Binder design against a YdhG-like domain-containing protein

The target was a YdhG-like domain-containing protein from Gammaproteobacteria.

Target sequence: MKPTIESYLASLADDRQPAMTKLRSAIVNNLPSGFEEIMENMPSYVVPLSLFPAGYHCTPNTPLPFISFASQKNFVALYHFGMYADQELKDWFVAEYPKHMKTKLDMGKSCVRFKKPDQIPFELIAELAARRTVDEWLACYQNVKPR

Starting minibinder sequence: DEQILKMLERIFEIIENHRDDYPDKEELIDDMMDTAKRLYKAYKKGDDDLLDEVKDLYMLVKMQL

Computed backbone of the complex, before any changes:
Amino acid sequence: MKPTIESYLASLADDRQPAMTKLRSAIVNNLPSGFEEIMENMPSYVVPLSLFPAGYHCTPNTPLPFISFASQKNFVALYHFGMYADQELKDWFVAEYPKHMKTKLDMGKSCVRFKKPDQIPFELIAELAARRTVDEWLACYQNVKPR
Amino acid sequence: DEQILKMLERIFEIIENHRDDYPDKEELIDDMMDTAKRLYKAYKKGDDDLLDEVKDLYMLVKMQL
Repeated sequence: MKPTIESYLASLADDRQPAMTKLRSAIVNNLPSGFEEIMENMPSYVVPLSLFPAGYHCTPNTPLPFISFASQKNFVALYHFGMYADQELKDWFVAEYPKHMKTKLDMGKSCVRFKKPDQIPFELIAELAARRTVDEWLACYQNVKPR
Repeated sequence: DEQILKMLERIFEIIENHRDDYPDKEELIDDMMDTAKRLYKAYKKGDDDLLDEVKDLYMLVKMQL
């Protein structure tokens, strides 16, 4: 049986549970309508197959991902698929980050990393979650990925 | 444990089926494949502290391919 997001959050260490709960809230409360929250291997936000039946191009019958996040051993990870497909969105986030944080942005090839759970820019993440509608993400995705 | 194997199998499948679509990412894809092979070998040796790395590789593959 797959865990729920609630059971996943409850399984986390005490120093991670508050930050991860706030991260979920920042995303859920600001995500445009049409995205669906699911739990597969980590909390995830997808375009459901009812809205985009073609789905994720690499795996049949798989909803198109948009955002995921996870508590990793040494950091909290935010995986935003839009930022890695939409250069304008990535540039915006990179430019905005130092307005919210004194720490350096730790952004790799798949995720933004937060080593200290009390140093997560929840307001910026809320803005990020709101910055692309389902239709905007679909247009971006279909423009940049071969099909 | 079953989760790890299932994700590794998906990672290999995605790379094998789609790497030719991204000739400009050959070095990155080679690194992804090398990492997946290392994690698979560790899994077969019974290492049970792999879930974070496998999840991160899975997201990297999904993000980049």

Every structure and every effect on binding described here was a computational prediction, not a measurement.

The binding outlook for the L65Y mutant was strongly negative. At the binder's C-terminus, tyrosine kept leucine's backbone hydrogen bond to target H57 and added contact with target C58, while binder Y22 and K62 gained hydrogen bonds to target H57 and Y56. These added contacts did not explain the predicted loss.

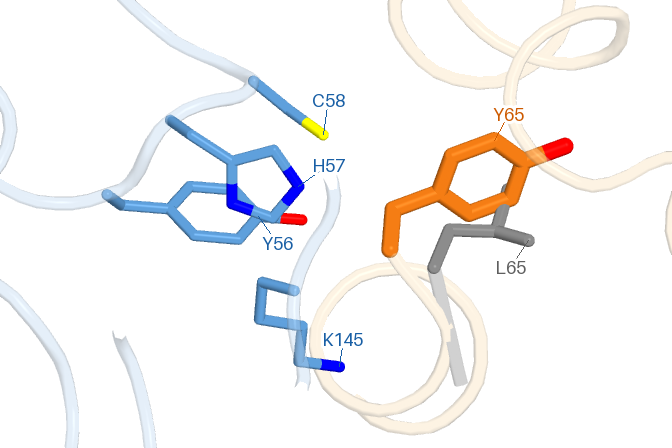
L65Y beside target Y56, H57, C58 and K145, with the old side chain in gray, the new one in orange and target residues in blue. Only one of the repeated predictions is pictured each time, with dashes for its possible hydrogen bonds; the text counts only contacts that most of the models share.

Swapping in H18S, K62R and M63I gave a much weaker predicted binder, with no reliable placement on the target. In the parent sequence, H18 lay against target C58, K62 against target Y56 and F81, and M63 among target Y79, H80, F81, Y84 and S110. A branched isoleucine may have fitted that largely aromatic patch poorly, but no single change could be blamed.

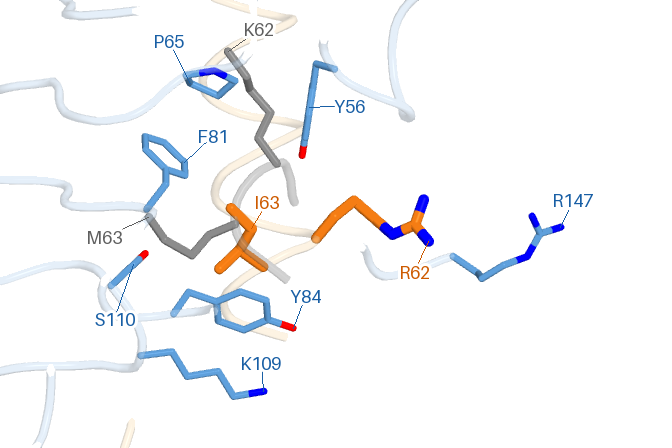
M63I and K62R near target Y56, F81, Y84, K109 and S110.

For the M7Q, D52R and L60G mutant, binding was expected to be far weaker than the parent sequence's. M7 had touched target N41, D52 had hydrogen bonded to target Q72 and K73, and L60 had rested on target K109 and S110. The mutant's position was uncertain. A positive charge near K73 and a flexible glycine in the third helix were both plausible liabilities.

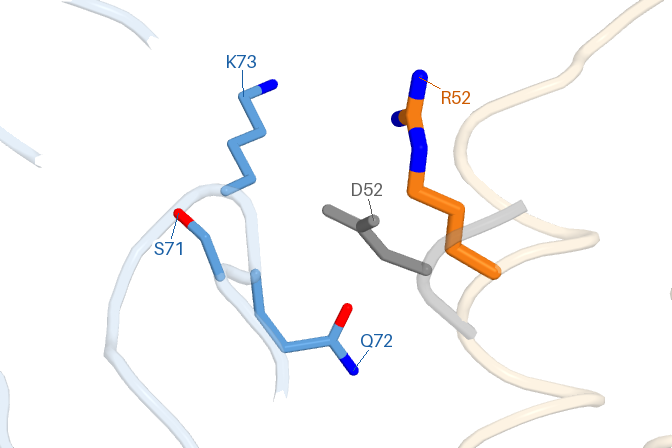
D52R laid onto the parent's pose, near target S71, Q72 and K73.

With Y22L, D49Y and K55V, the binder was predicted to hold the target much more loosely, and no convincing complex emerged. The changes removed a ring lying against target P146, an aspartate forming a salt bridge with target K73, and a lysine reaching target N41 and M42. Any of these losses could have contributed.

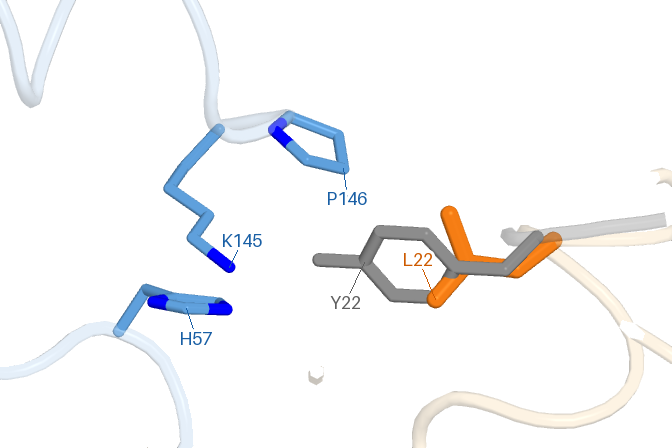
Y22L laid onto the parent's pose, near target H57, K145 and P146.

The outlook for D52L, Y58W and K62H together was sharply negative, without a dependable binding mode. Leucine replaced the acidic group beside target Q72 and K73, tryptophan enlarged a residue that had only grazed target N41, and histidine shortened the side chain lying along target Y56 and F81. Their individual effects were not separable.

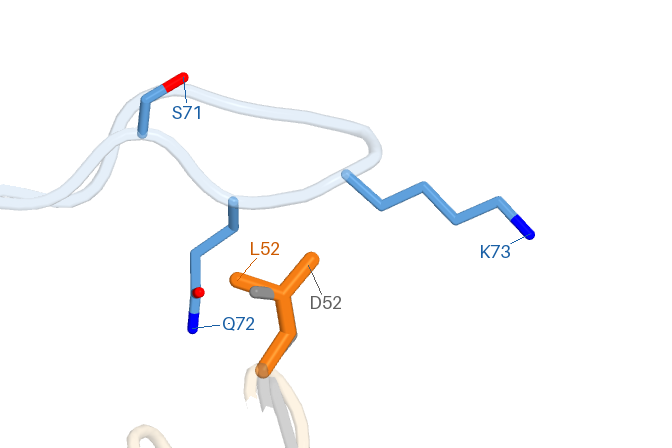
D52L laid onto the parent's pose, near target S71, Q72 and K73.

Introducing L60D produced a weaker predicted binder. Leucine in the third helix had lain against target K109 and S110. Aspartate still touched K109 and hydrogen bonded to S110, and binder D56 and K62 gained hydrogen bonds to target Q72 and Y56. These bonds apparently did not repay the loss of leucine's nonpolar surface and the cost of shielding a charge from water.

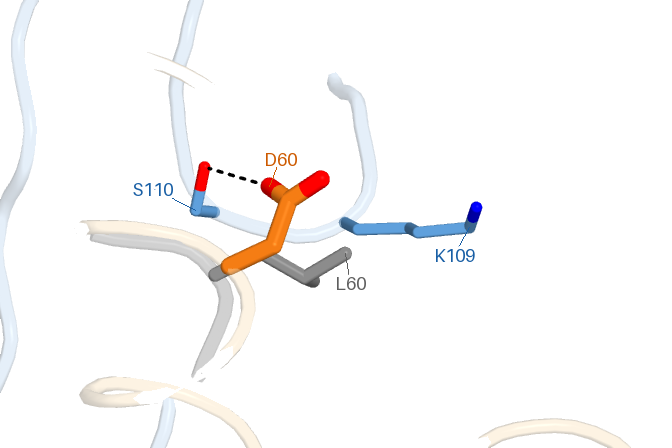
L60D beside target K109 and S110.

The Q3N mutant was expected to bind on a par with the parent sequence. Near the start of the first helix, the shorter amide still hydrogen bonded to target N41, suggesting that either length served. The backbone hydrogen bond from binder D52 to target Q72 disappeared at no evident cost. The parent sequence kept Q3.

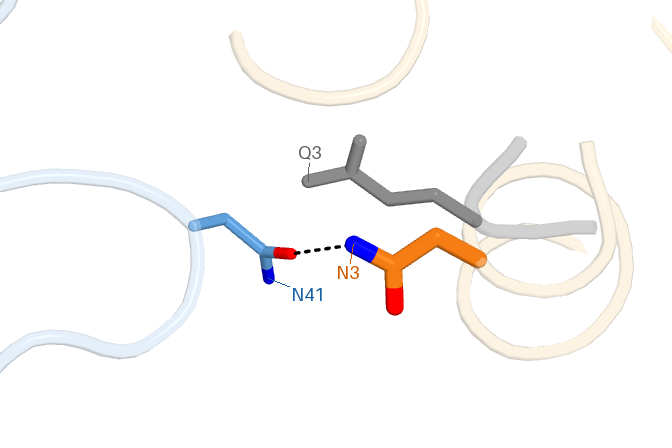
Q3N beside target N41.

With D52G alone, the predicted grip was far looser, and the binder could not be placed reliably. Early in the third helix, aspartate had contacted target Q72 and hydrogen bonded to the backbone of target K73. Glycine removed that side chain and may also have loosened the helix. Both earlier mutants that replaced D52 had also fared badly, consistent with a need for its short polar group.

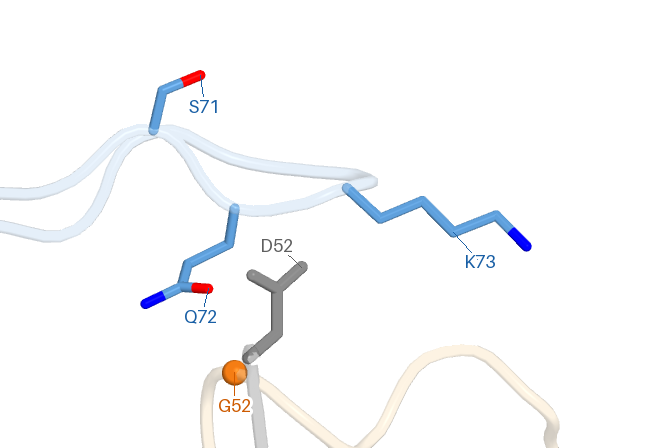
D52G near target S71, Q72 and K73.

The binding outlook for E13N, D48T and K55L was positive, and this mutant became the parent sequence. Positions 13 and 48 had no consistent contact with the target before or after. Leucine at 55 gave up lysine's hydrogen bond to the backbone of target N41 but stayed against target N41 and M42. Elsewhere, binder Y22 gained a hydrogen bond to target H57, and D52 lost its backbone bond to target Q72. A nonpolar, helix-friendly residue beside methionine was a plausible benefit, although the other changes, which removed negative charges, could also have mattered.

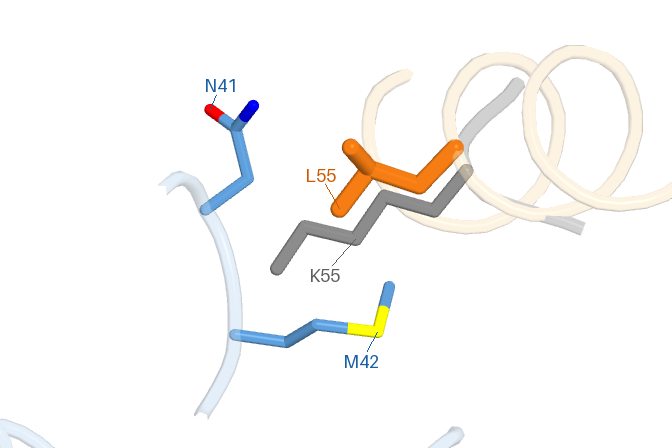
K55L beside target N41 and M42.

Putting L5R, R10E and D31E into this new parent sequence left a much weaker predicted binder with no trustworthy placement. L5 and D31 had made no lasting target contact, whereas R10 in the first helix had formed a salt bridge with target E40. Reversing that charge could have caused repulsion, though L5R might also have disturbed the binder's own fold.

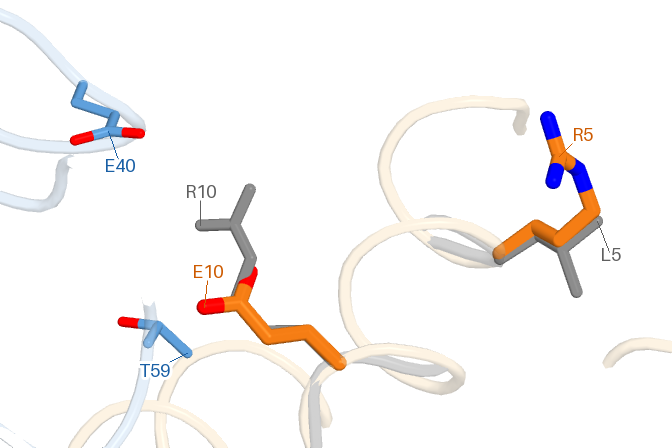
R10E and L5R laid onto the parent's pose, with target E40 and T59.

For I14F, binding was expected to fall far below the parent sequence's. Isoleucine in the first helix had nestled against target C58 and T59, while the mutant had no well-defined position on the target. The larger, rigid ring probably lacked room against this loop.

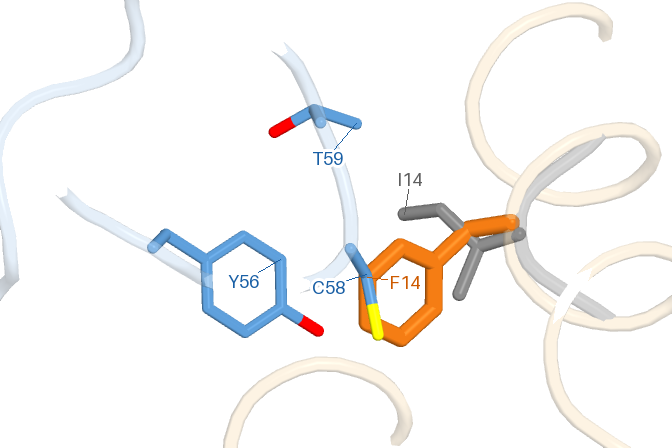
I14F laid onto the parent's pose, near target Y56, C58 and T59.

The L28Y mutant was predicted to bind much more loosely, and its complex was uncertain. Leucine in the second helix had only brushed target K109, so lost contact explained little. Tyrosine may instead have crowded K109 or upset the arrangement of the binder's helices.

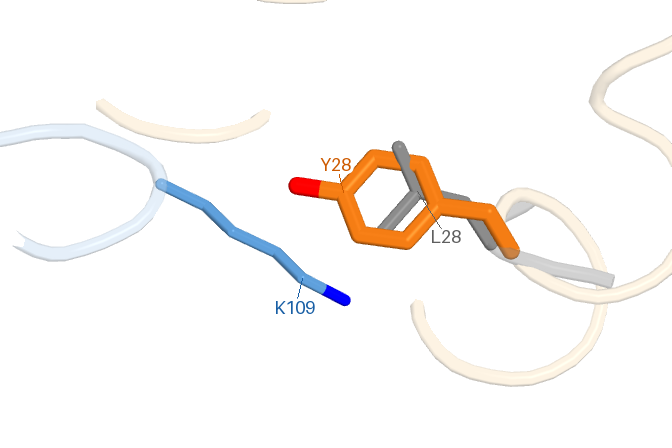
L28Y laid onto the parent's pose, near target K109.

The outlook for M59Y was strongly negative, with no credible bound arrangement. From the middle of the third helix, methionine had reached target M42, Y79 and F81. Its flexible, nonpolar chain could adapt to those neighbors, whereas a broad ring carrying a hydroxyl probably could not.

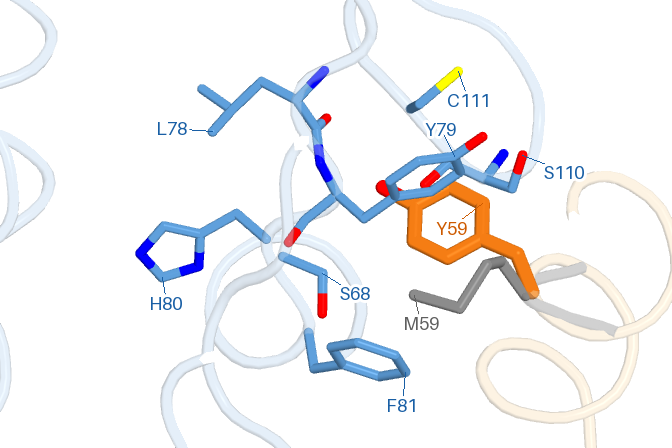
M59Y laid onto the parent's pose, near target S68, Y79, H80, F81 and S110.

Swapping in L55P gave a far weaker predicted binder that could not be positioned with confidence. Leucine had covered target N41 and M42 from within the third helix. Proline lacks the backbone NH that a helix needs for hydrogen bonding, so it likely distorted the main binding helix as well as reducing that contact.

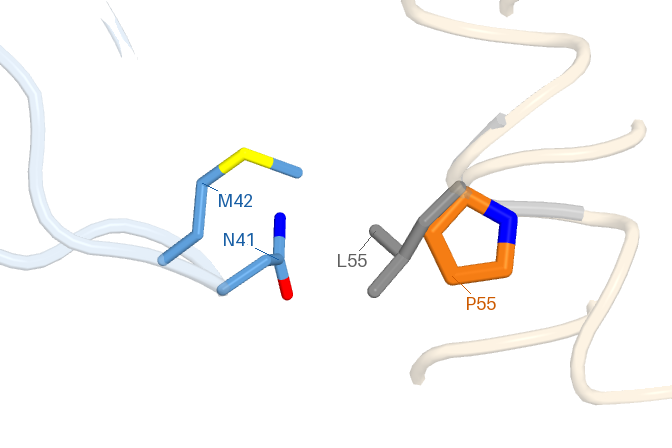
L55P near target N41 and M42.

For Q64H, binding was expected to be stronger than the parent sequence's, and the change was carried forward. At the end of the third helix, histidine made the same hydrogen bond to the backbone of target K109 as glutamine had. The contacts therefore did not explain the gain, though a less flexible side chain might have presented its donor more consistently.

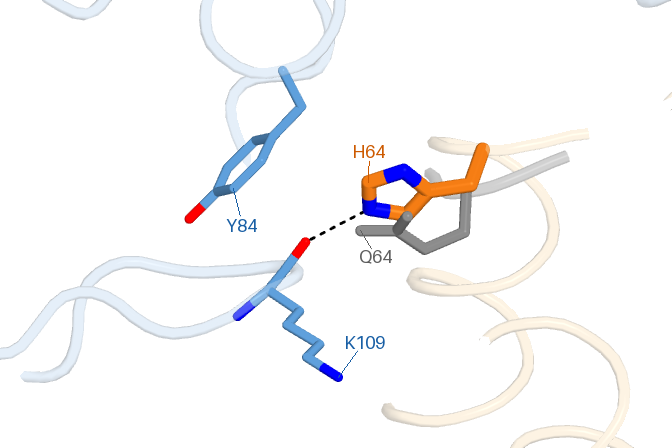
Q64H near target Y84 and K109.

With L60W, the binder was predicted to hold the target far more loosely. Tryptophan still touched target K109 but lost leucine's contact with target S110, and binder R10 came away from target T59. Together with the aspartate result, this suggested that position 60 needed a nonpolar side chain of moderate size.

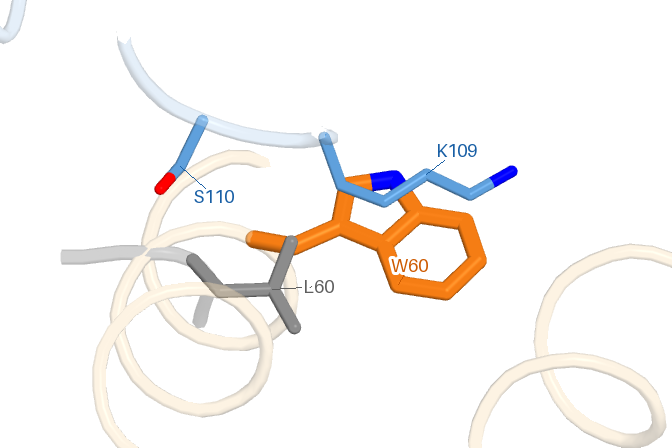
L60W beside target K109 and S110.

The binding outlook for H64M was very poor, and the mutant's placement was unreliable. Methionine's side chain could not donate the hydrogen bond that both glutamine and histidine had made to the backbone of target K109. That bond was probably important for securing the end of the helix.

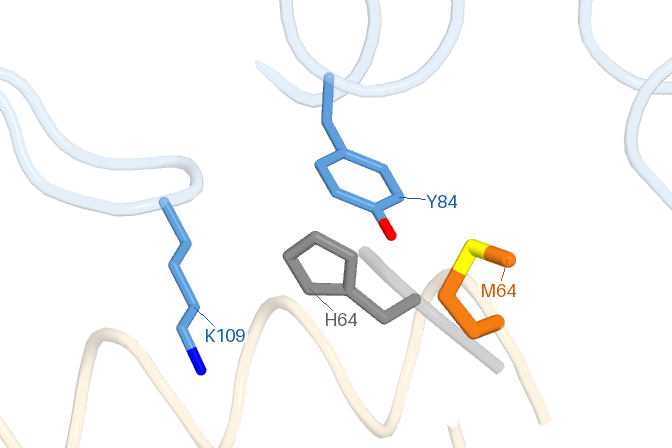
H64M near target Y84 and K109.

Introducing M59R produced a much weaker predicted binder. The binder shifted on the target, and arginine kept methionine's contact with target M42 but lost target Y79 and F81. As with tyrosine, the site seemed unable to take a larger, more polar side chain, here with the added burden of a charge.

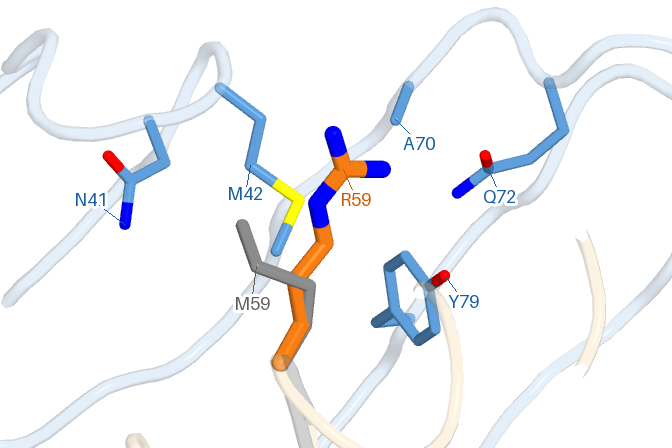
M59R with the parent laid onto the new pose, near target N41, M42, Q72 and Y79.

For the Q3S, K62R and L65P mutant, binding was expected to be far weaker than the parent sequence's. Serine lost glutamine's hydrogen bond to target N41. Arginine stayed against target Y56 and F81 and added a backbone hydrogen bond to Y56. Proline touched target Y56 and H57 but lost leucine's backbone bond to H57, and binder R10 left target T59. The lost bonds may have outweighed the gains, but no change was isolated.

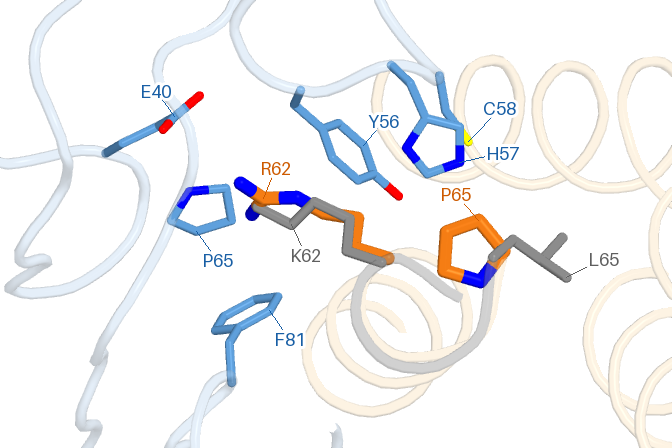
K62R and L65P near target Y56, H57, C58 and F81.

The best design overall carried E13N, D48T, K55L and Q64H. It was predicted to bind far better than the starting design, through a confidently modelled interface.

Final sequence: DEQILKMLERIFNIIENHRDDYPDKEELIDDMMDTAKRLYKAYKKGDTDLLDEVLDLYMLVKMHL

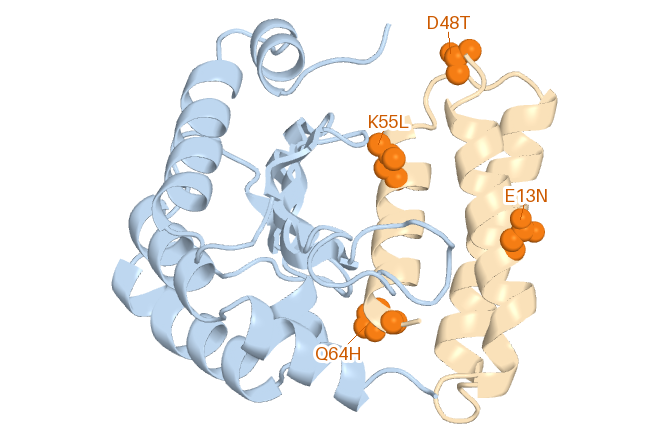
The final complex, with the target in pale blue, the binder in pale orange and side chains that differ from the start as orange spheres.

The predictions favored an intact third helix with medium-sized nonpolar side chains at its center: L55 against target N41 and M42, M59 against target M42, Y79 and F81, and L60 against target K109 and S110. Binder M63 lay in the patch around target Y79, H80, F81 and Y84, and K62 along target Y56 and F81, though neither was changed alone, and L55 arrived with other changes.

Around this center, the predictions favored aspartate at 52 beside target Q72 and K73, and a hydrogen bond donor at 64 for the backbone of target K109, with histidine ahead of glutamine. Binder D49 paired with target K73 and D56 with target Y79, although their individual worth was untested. On the first helix, a compact nonpolar residue at 14 suited target C58 and T59, and either amide at 3 served target N41.

The predictions disfavored the aromatic replacements tried at binder positions 14, 28, 59, 60 and 65, charge at 59 or 60, glycine at 52, proline at 55 and methionine at 64. Added hydrogen bonds did not reliably improve predicted binding, and side chain size and fit appeared to be the better guide.